# Mutations in a minibinder against a putative pterin-4-alpha-carbinolamine dehydratase

The target was a putative pterin-4-alpha-carbinolamine dehydratase from Actinomycetota, or possibly one domain of it.

Target sequence: MRRGWRTRGTRSDYLSDALAVLGGWTQDGVQLKRVLLCDDSQHADLTERIKVAADTLHVRPQINRTDGHTQILLGTPDGDPITDGDVTLAARIEDAYRTVVGPH

Starting binder sequence: QLEAAYRDSESLSFADLFELYLAVGRRMRAKLRRNGSRELERAYRRLRRSLARMLLRFLAGGMPAAEVFRSLEDVLRALQ

All structures and binding effects here were computed rather than measured, and experiments might show otherwise.

1. G25F put a large ring on the binder's helix 2, where Gly25 had only grazed target Tyr14. The mutation was predicted to make a far looser binder than the parent, here the starting design. The binder docked differently, and Phe25 found no lasting contact with the target. The original arrangement probably could not accommodate the ring.

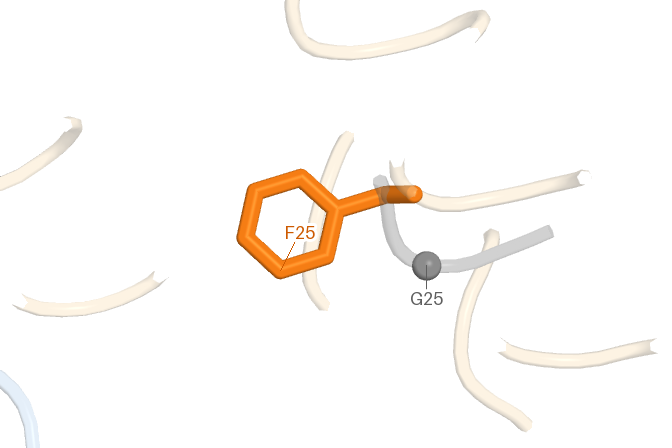
G25F, with the old binder overlaid on the new pose, the old residue gray and the new one orange; target residues, blue in close-ups, are too distant to be drawn here. Only one of the repeated predictions is pictured each time, with dashes for its possible hydrogen bonds; the description keeps to bonds found in a majority of the models.

2. Y21I replaced Tyr21 on helix 2, which lay lightly against target Asp17, Ala18 and Val21. In the prediction, this design performed far worse than the parent. It could not be placed reliably on the target, so there were no new contacts to interpret. Isoleucine is beta-branched and lacks a flat face, and my inference is that this position favors an aromatic ring.

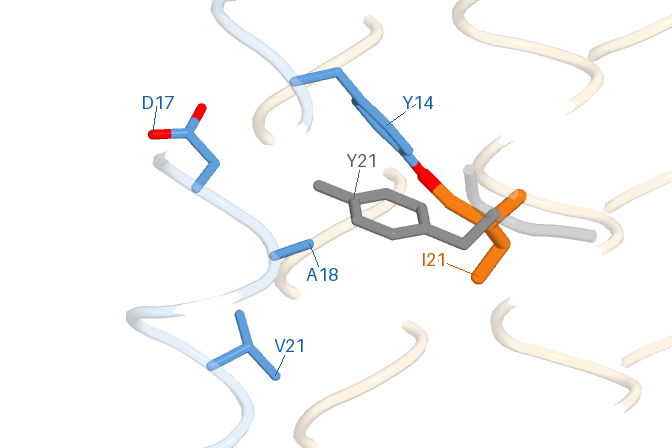
Y21I, with target Tyr14, Asp17, Ala18 and Val21.

3. F18Q changed Phe18 on helix 2, whose ring sat among target Ala18, Val21, Leu22, Val87 and Ala91. Under this mutation, predicted binding was far worse. No dependable docking emerged. All of those target side chains are nonpolar, so a glutamine amide would presumably give up water there without finding good hydrogen-bond partners.

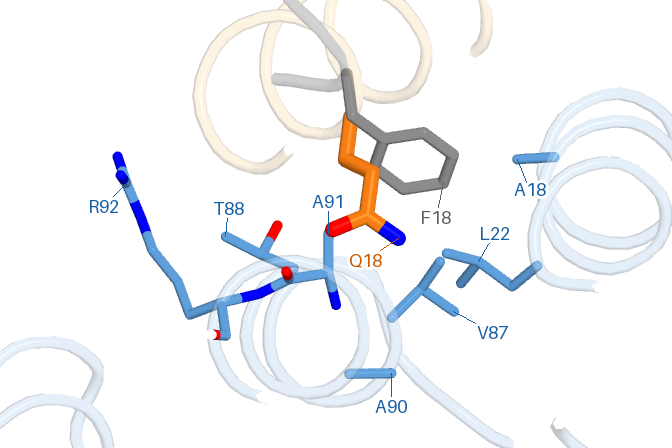
F18Q overlaid on the parent's pose, with target residues including Ala18, Leu22, Val87 and Ala91.

4. F14Y added a hydroxyl to Phe14, near the start of helix 2, which rested against target Val21, Leu22 and Ala91. The mutation was predicted to hinder binding. Tyr14 made a hydrogen bond to the backbone of target Val21, but the nonpolar contacts were gone. The new bond apparently did not repay the lost packing.

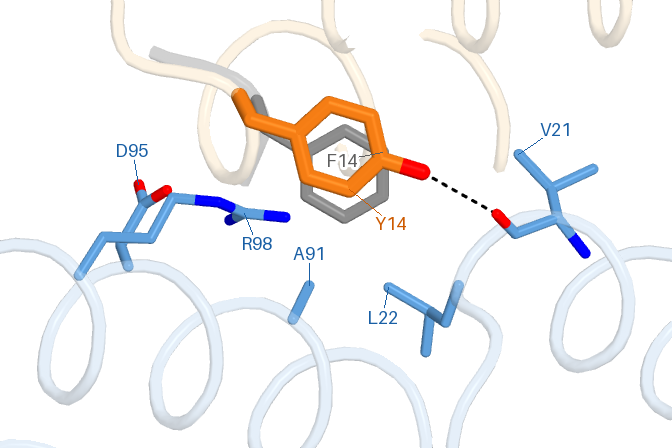
F14Y, with target Val21, Leu22, Ala91, Asp95 and Arg98.

5. E19F replaced Glu19 on helix 2, which lay against target Thr88 and formed a salt bridge with target Arg92. The modelled result was a looser binder than the parent. Phe19 made no persistent contact, and the binder shifted. Its Phe14, Tyr21 and Leu22 picked up target Glu94, Asp17 and Ala18, respectively, but Leu22 left target Val87, and binder Arg26 lost its salt bridge to target Asp84. The missing charge pairs probably outweighed the added packing.

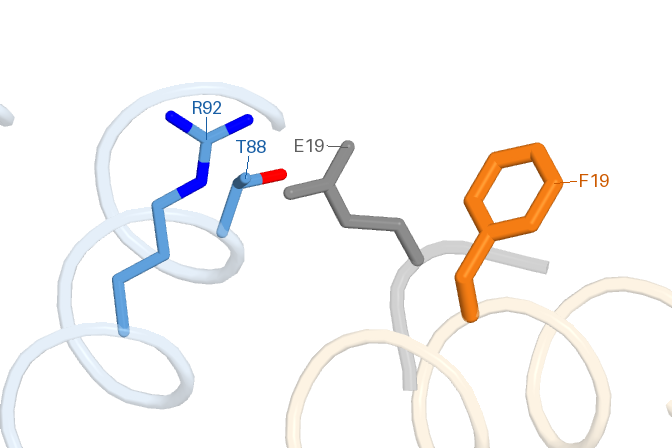
E19F, with target Thr88 and Arg92.

6. G25A added just a methyl group where binder Gly25 skimmed target Tyr14. This design performed far worse than the parent in the prediction, and its position on the target was uncertain. Alanine normally suits a helix better than glycine does, so I suspect that the close approach to the target was sensitive to even a small side chain.

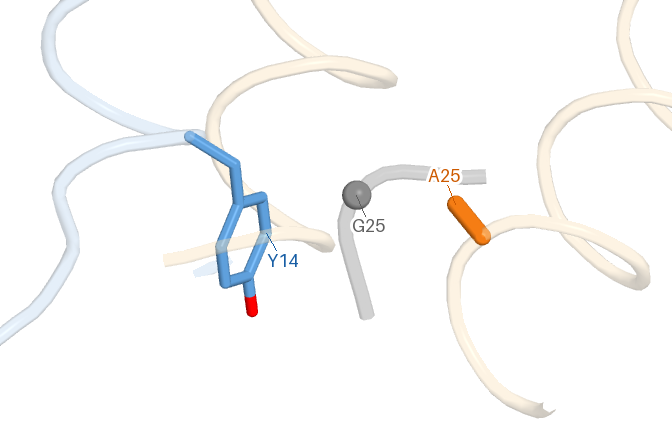
G25A overlaid on the parent's pose, with target Tyr14.

7. L55F enlarged Leu55 on the binder's helix 3, which touched target Val21. With this mutation, computed binding was far worse. Phe55 still reached that valine, but the neighboring binder Leu56 no longer did. The ring may have spoiled a fit that the two leucines shared, although this small change in contacts hardly explains so large a loss.

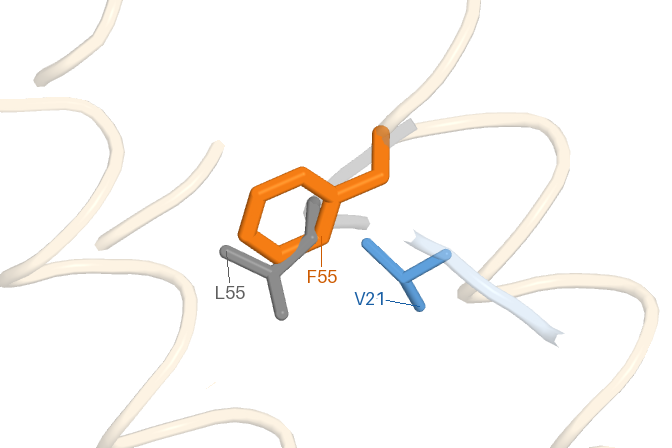
L55F, with target Val21.

8. F18M put a flexible, nonpolar chain where binder Phe18 met target Ala18, Val21, Leu22, Val87 and Ala91. It was predicted to hinder binding severely. As with glutamine, no trustworthy arrangement of the complex emerged. Hydrophobicity alone seemed insufficient, and the patch probably needed the breadth and rigidity of the ring.

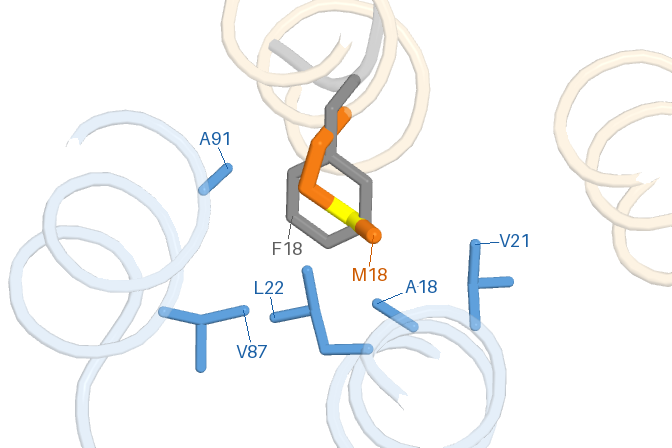
F18M overlaid on the parent's pose, with target Ala18, Val21, Leu22, Val87 and Ala91.

9. L59H changed Leu59 on helix 3, which made only glancing contact with target Val21 and Arg98. The prediction was a tighter binder, and this design became the parent. His59 hydrogen-bonded to target Arg98 through both backbone and side chain, while binder Arg29 gained a hydrogen bond to target Tyr14. A polar ring likely suited this charged edge of the site, where leucine had found little to cover.

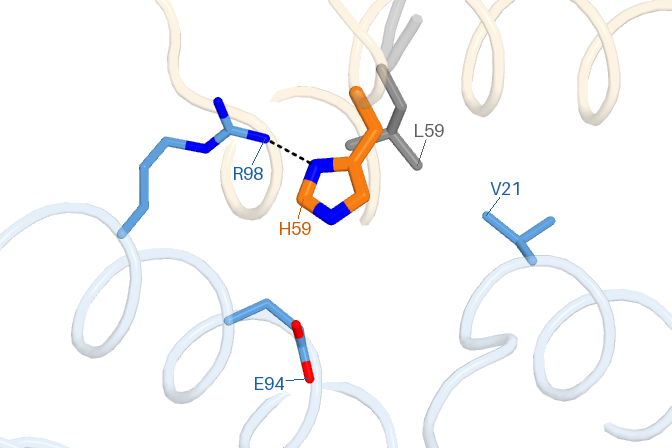
L59H, with target Val21, Glu94 and Arg98.

10. F14E, made on the parent now carrying L59H, introduced a charge at binder Phe14. That residue contacted target Val21, Leu22, Ala91 and Glu94, and its backbone hydrogen-bonded to target Asp95. The design was predicted to perform far worse than the parent. The binder took a different pose, with Glu14 in a salt bridge to target Arg92. Burying a carboxylate in the ring's largely nonpolar site was presumably too costly.

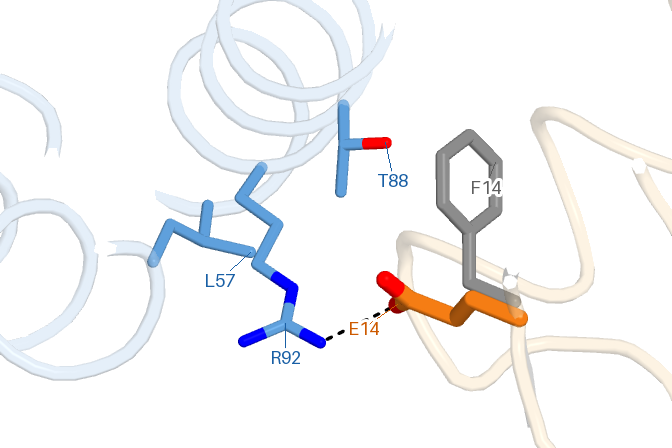
F14E, with the old binder overlaid on the new pose, beside target Leu57, Thr88 and Arg92.

11. F14L put a smaller hydrophobe in place of the same ring, which spanned target Val21, Leu22, Ala91 and Glu94. Under this mutation, modelled binding was worse. Leu14 kept target Leu22, Glu94 and the backbone bond to Asp95, but lost Val21 and Ala91. The binder shifted, gaining contacts with target Asp17 and Glu94 while losing others, including the salt bridge from its Arg26 to target Asp84. Leucine seemed to fill the site only partly.

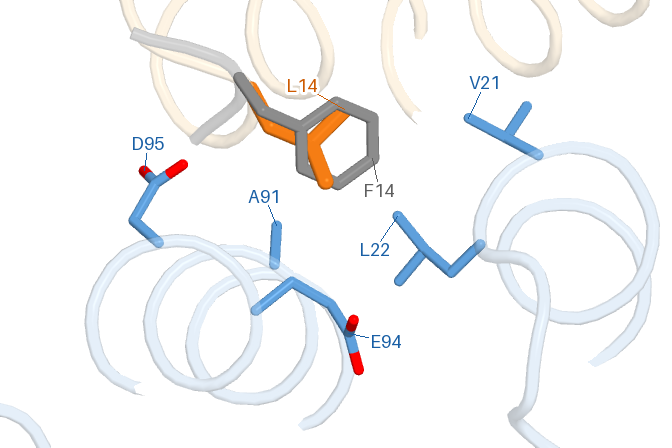
F14L, with target Val21, Leu22, Ala91, Glu94 and Asp95.

12. G25Y placed a phenol ring at binder Gly25, still in only marginal contact with target Tyr14. The mutation was predicted to hinder binding. Tyr25 lay against target Tyr14 and Asp17 and hydrogen-bonded to the Tyr14 backbone, and binder Glu41 reached target Trp5. However, binder Tyr21, Leu22 and Arg26 lost their packing against target Ala18, Val87 and Tyr14, respectively. Any of the side chains tried here probably disturbed the surrounding fit. Tyrosine's own contacts may explain its milder penalty, though phenylalanine and alanine were tested on a different parent.

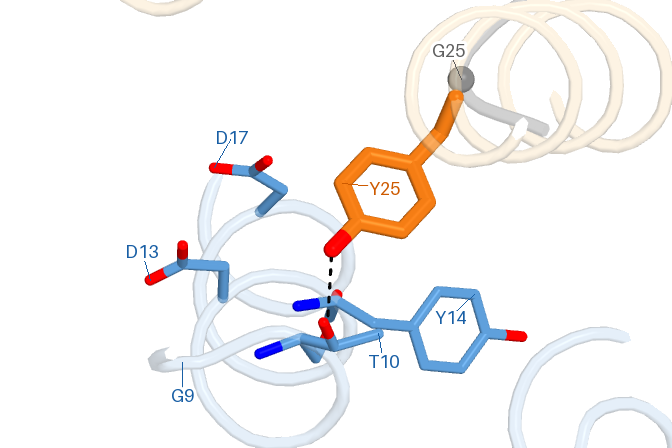
G25Y, with target Gly9, Thr10, Asp13, Tyr14 and Asp17.

13. F14Y came up again, now alongside His59, with the parent's Phe14 touching target Val21, Leu22, Ala91 and Glu94. It was predicted to make a far looser binder. Tyr14 again bonded to the backbone of target Val21, and this time kept the old contacts except Leu22. Farther away, binder Tyr21 left target Ala18, while target Tyr14 lost its packing with binder Arg26 and its hydrogen bond with binder Arg29. Accommodating the hydroxyl may have unsettled the rest of helix 2.

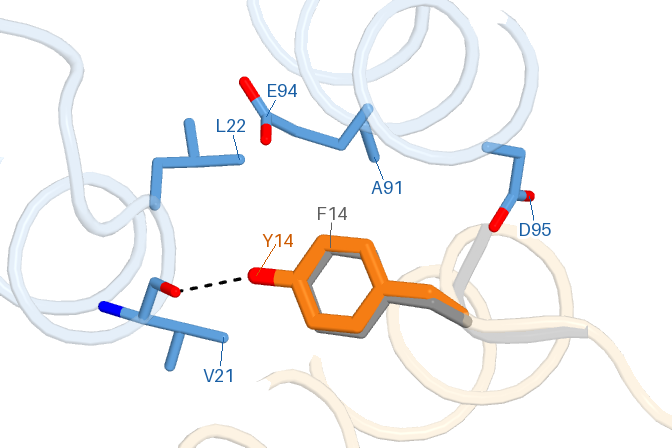
F14Y, with target Val21, Leu22, Ala91, Glu94 and Asp95.

14. R48K exchanged one positive side chain for another on helix 3, where Arg48 leaned on target Tyr14 and formed a salt bridge with target Asp17. The design performed on par with the parent in the prediction and was not carried forward. Lys48 kept the salt bridge. The pose shifted, and binder Tyr21 and Leu22 gained contacts around target Asp17, while binder Phe14 lost target Val21 and binder Glu19 lost target Thr88 and Arg92. Either positive residue seemed to serve, with gains and losses elsewhere roughly cancelling.

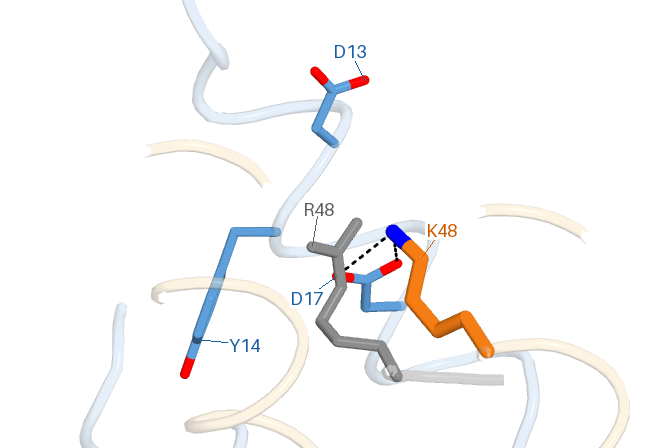
R48K, with target Asp13, Tyr14 and Asp17.

15. F18Y added a hydroxyl to binder Phe18, in the patch formed by target Ala18, Val21, Leu22, Val87 and Ala91. With this mutation, predicted binding was far worse. Tyr18 hydrogen-bonded to the backbone of target Ala18 and kept most of the patch, but lost Ala91. The hydrogen bond from binder Arg29 to target Tyr14 also disappeared. As at position 14, a polar tip likely kept the ring from seating well.

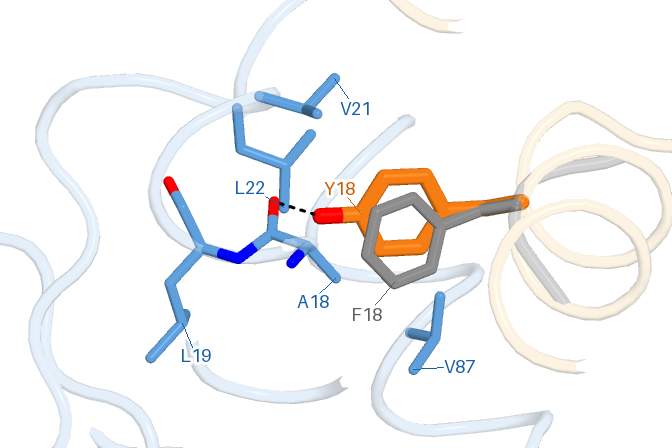
F18Y, with the old binder overlaid on the new pose, beside target Ala18, Leu19, Val21, Leu22 and Val87.

16. Y21F removed the hydroxyl from binder Tyr21, which in this parent rested on target Ala18. The mutation was predicted to help binding and was kept. Phe21 spread across target Asp17, Ala18 and Val21. Without a hydroxyl to keep solvated, the ring could probably settle closer to the target helix, while retaining the flat face that isoleucine lacked.

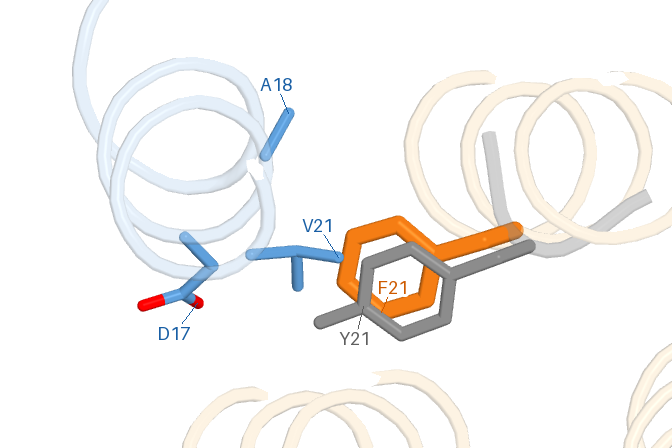
Y21F, with target Asp17, Ala18 and Val21.

The best design was Y21F/L59H, which had a confidently modelled interface and was predicted to bind far better than the starting design.

Final binder sequence: QLEAAYRDSESLSFADLFELFLAVGRRMRAKLRRNGSRELERAYRRLRRSLARMLLRFHAGGMPAAEVFRSLEDVLRALQ

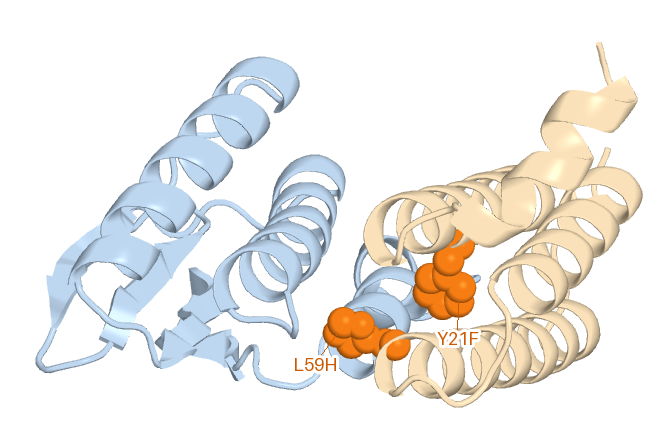
The whole final complex, with the target pale blue, the binder pale orange and the Y21F/L59H side chains as orange spheres.

The predictions favored a binder that covers the target's nonpolar patch of Ala18, Val21, Leu22, Val87 and Ala91 with phenylalanines at binder positions 14, 18 and 21. Binder Leu55 and Leu56 flanked target Val21, and binder Leu22 met target Tyr14 and Val87. Of those leucines, only Leu55 was varied. At position 25, glycine did better than every replacement tried.

Around that core, the predictions favored polar partners: histidine at 59 for target Arg98, glutamate at 19 for target Arg92, and arginine or lysine at 48 for target Asp17. The final model also paired binder Arg26 with target Asp84 and binder Arg49 with target Asp17, and held target Asp95 with binder Ser13 and the backbone of residues 14 and 15, though these links were not tested directly. The changes to avoid, by these predictions, were hydroxyls on the core rings, non-aromatic replacements for those rings, a side chain at 25, and phenylalanine at 19 or 55.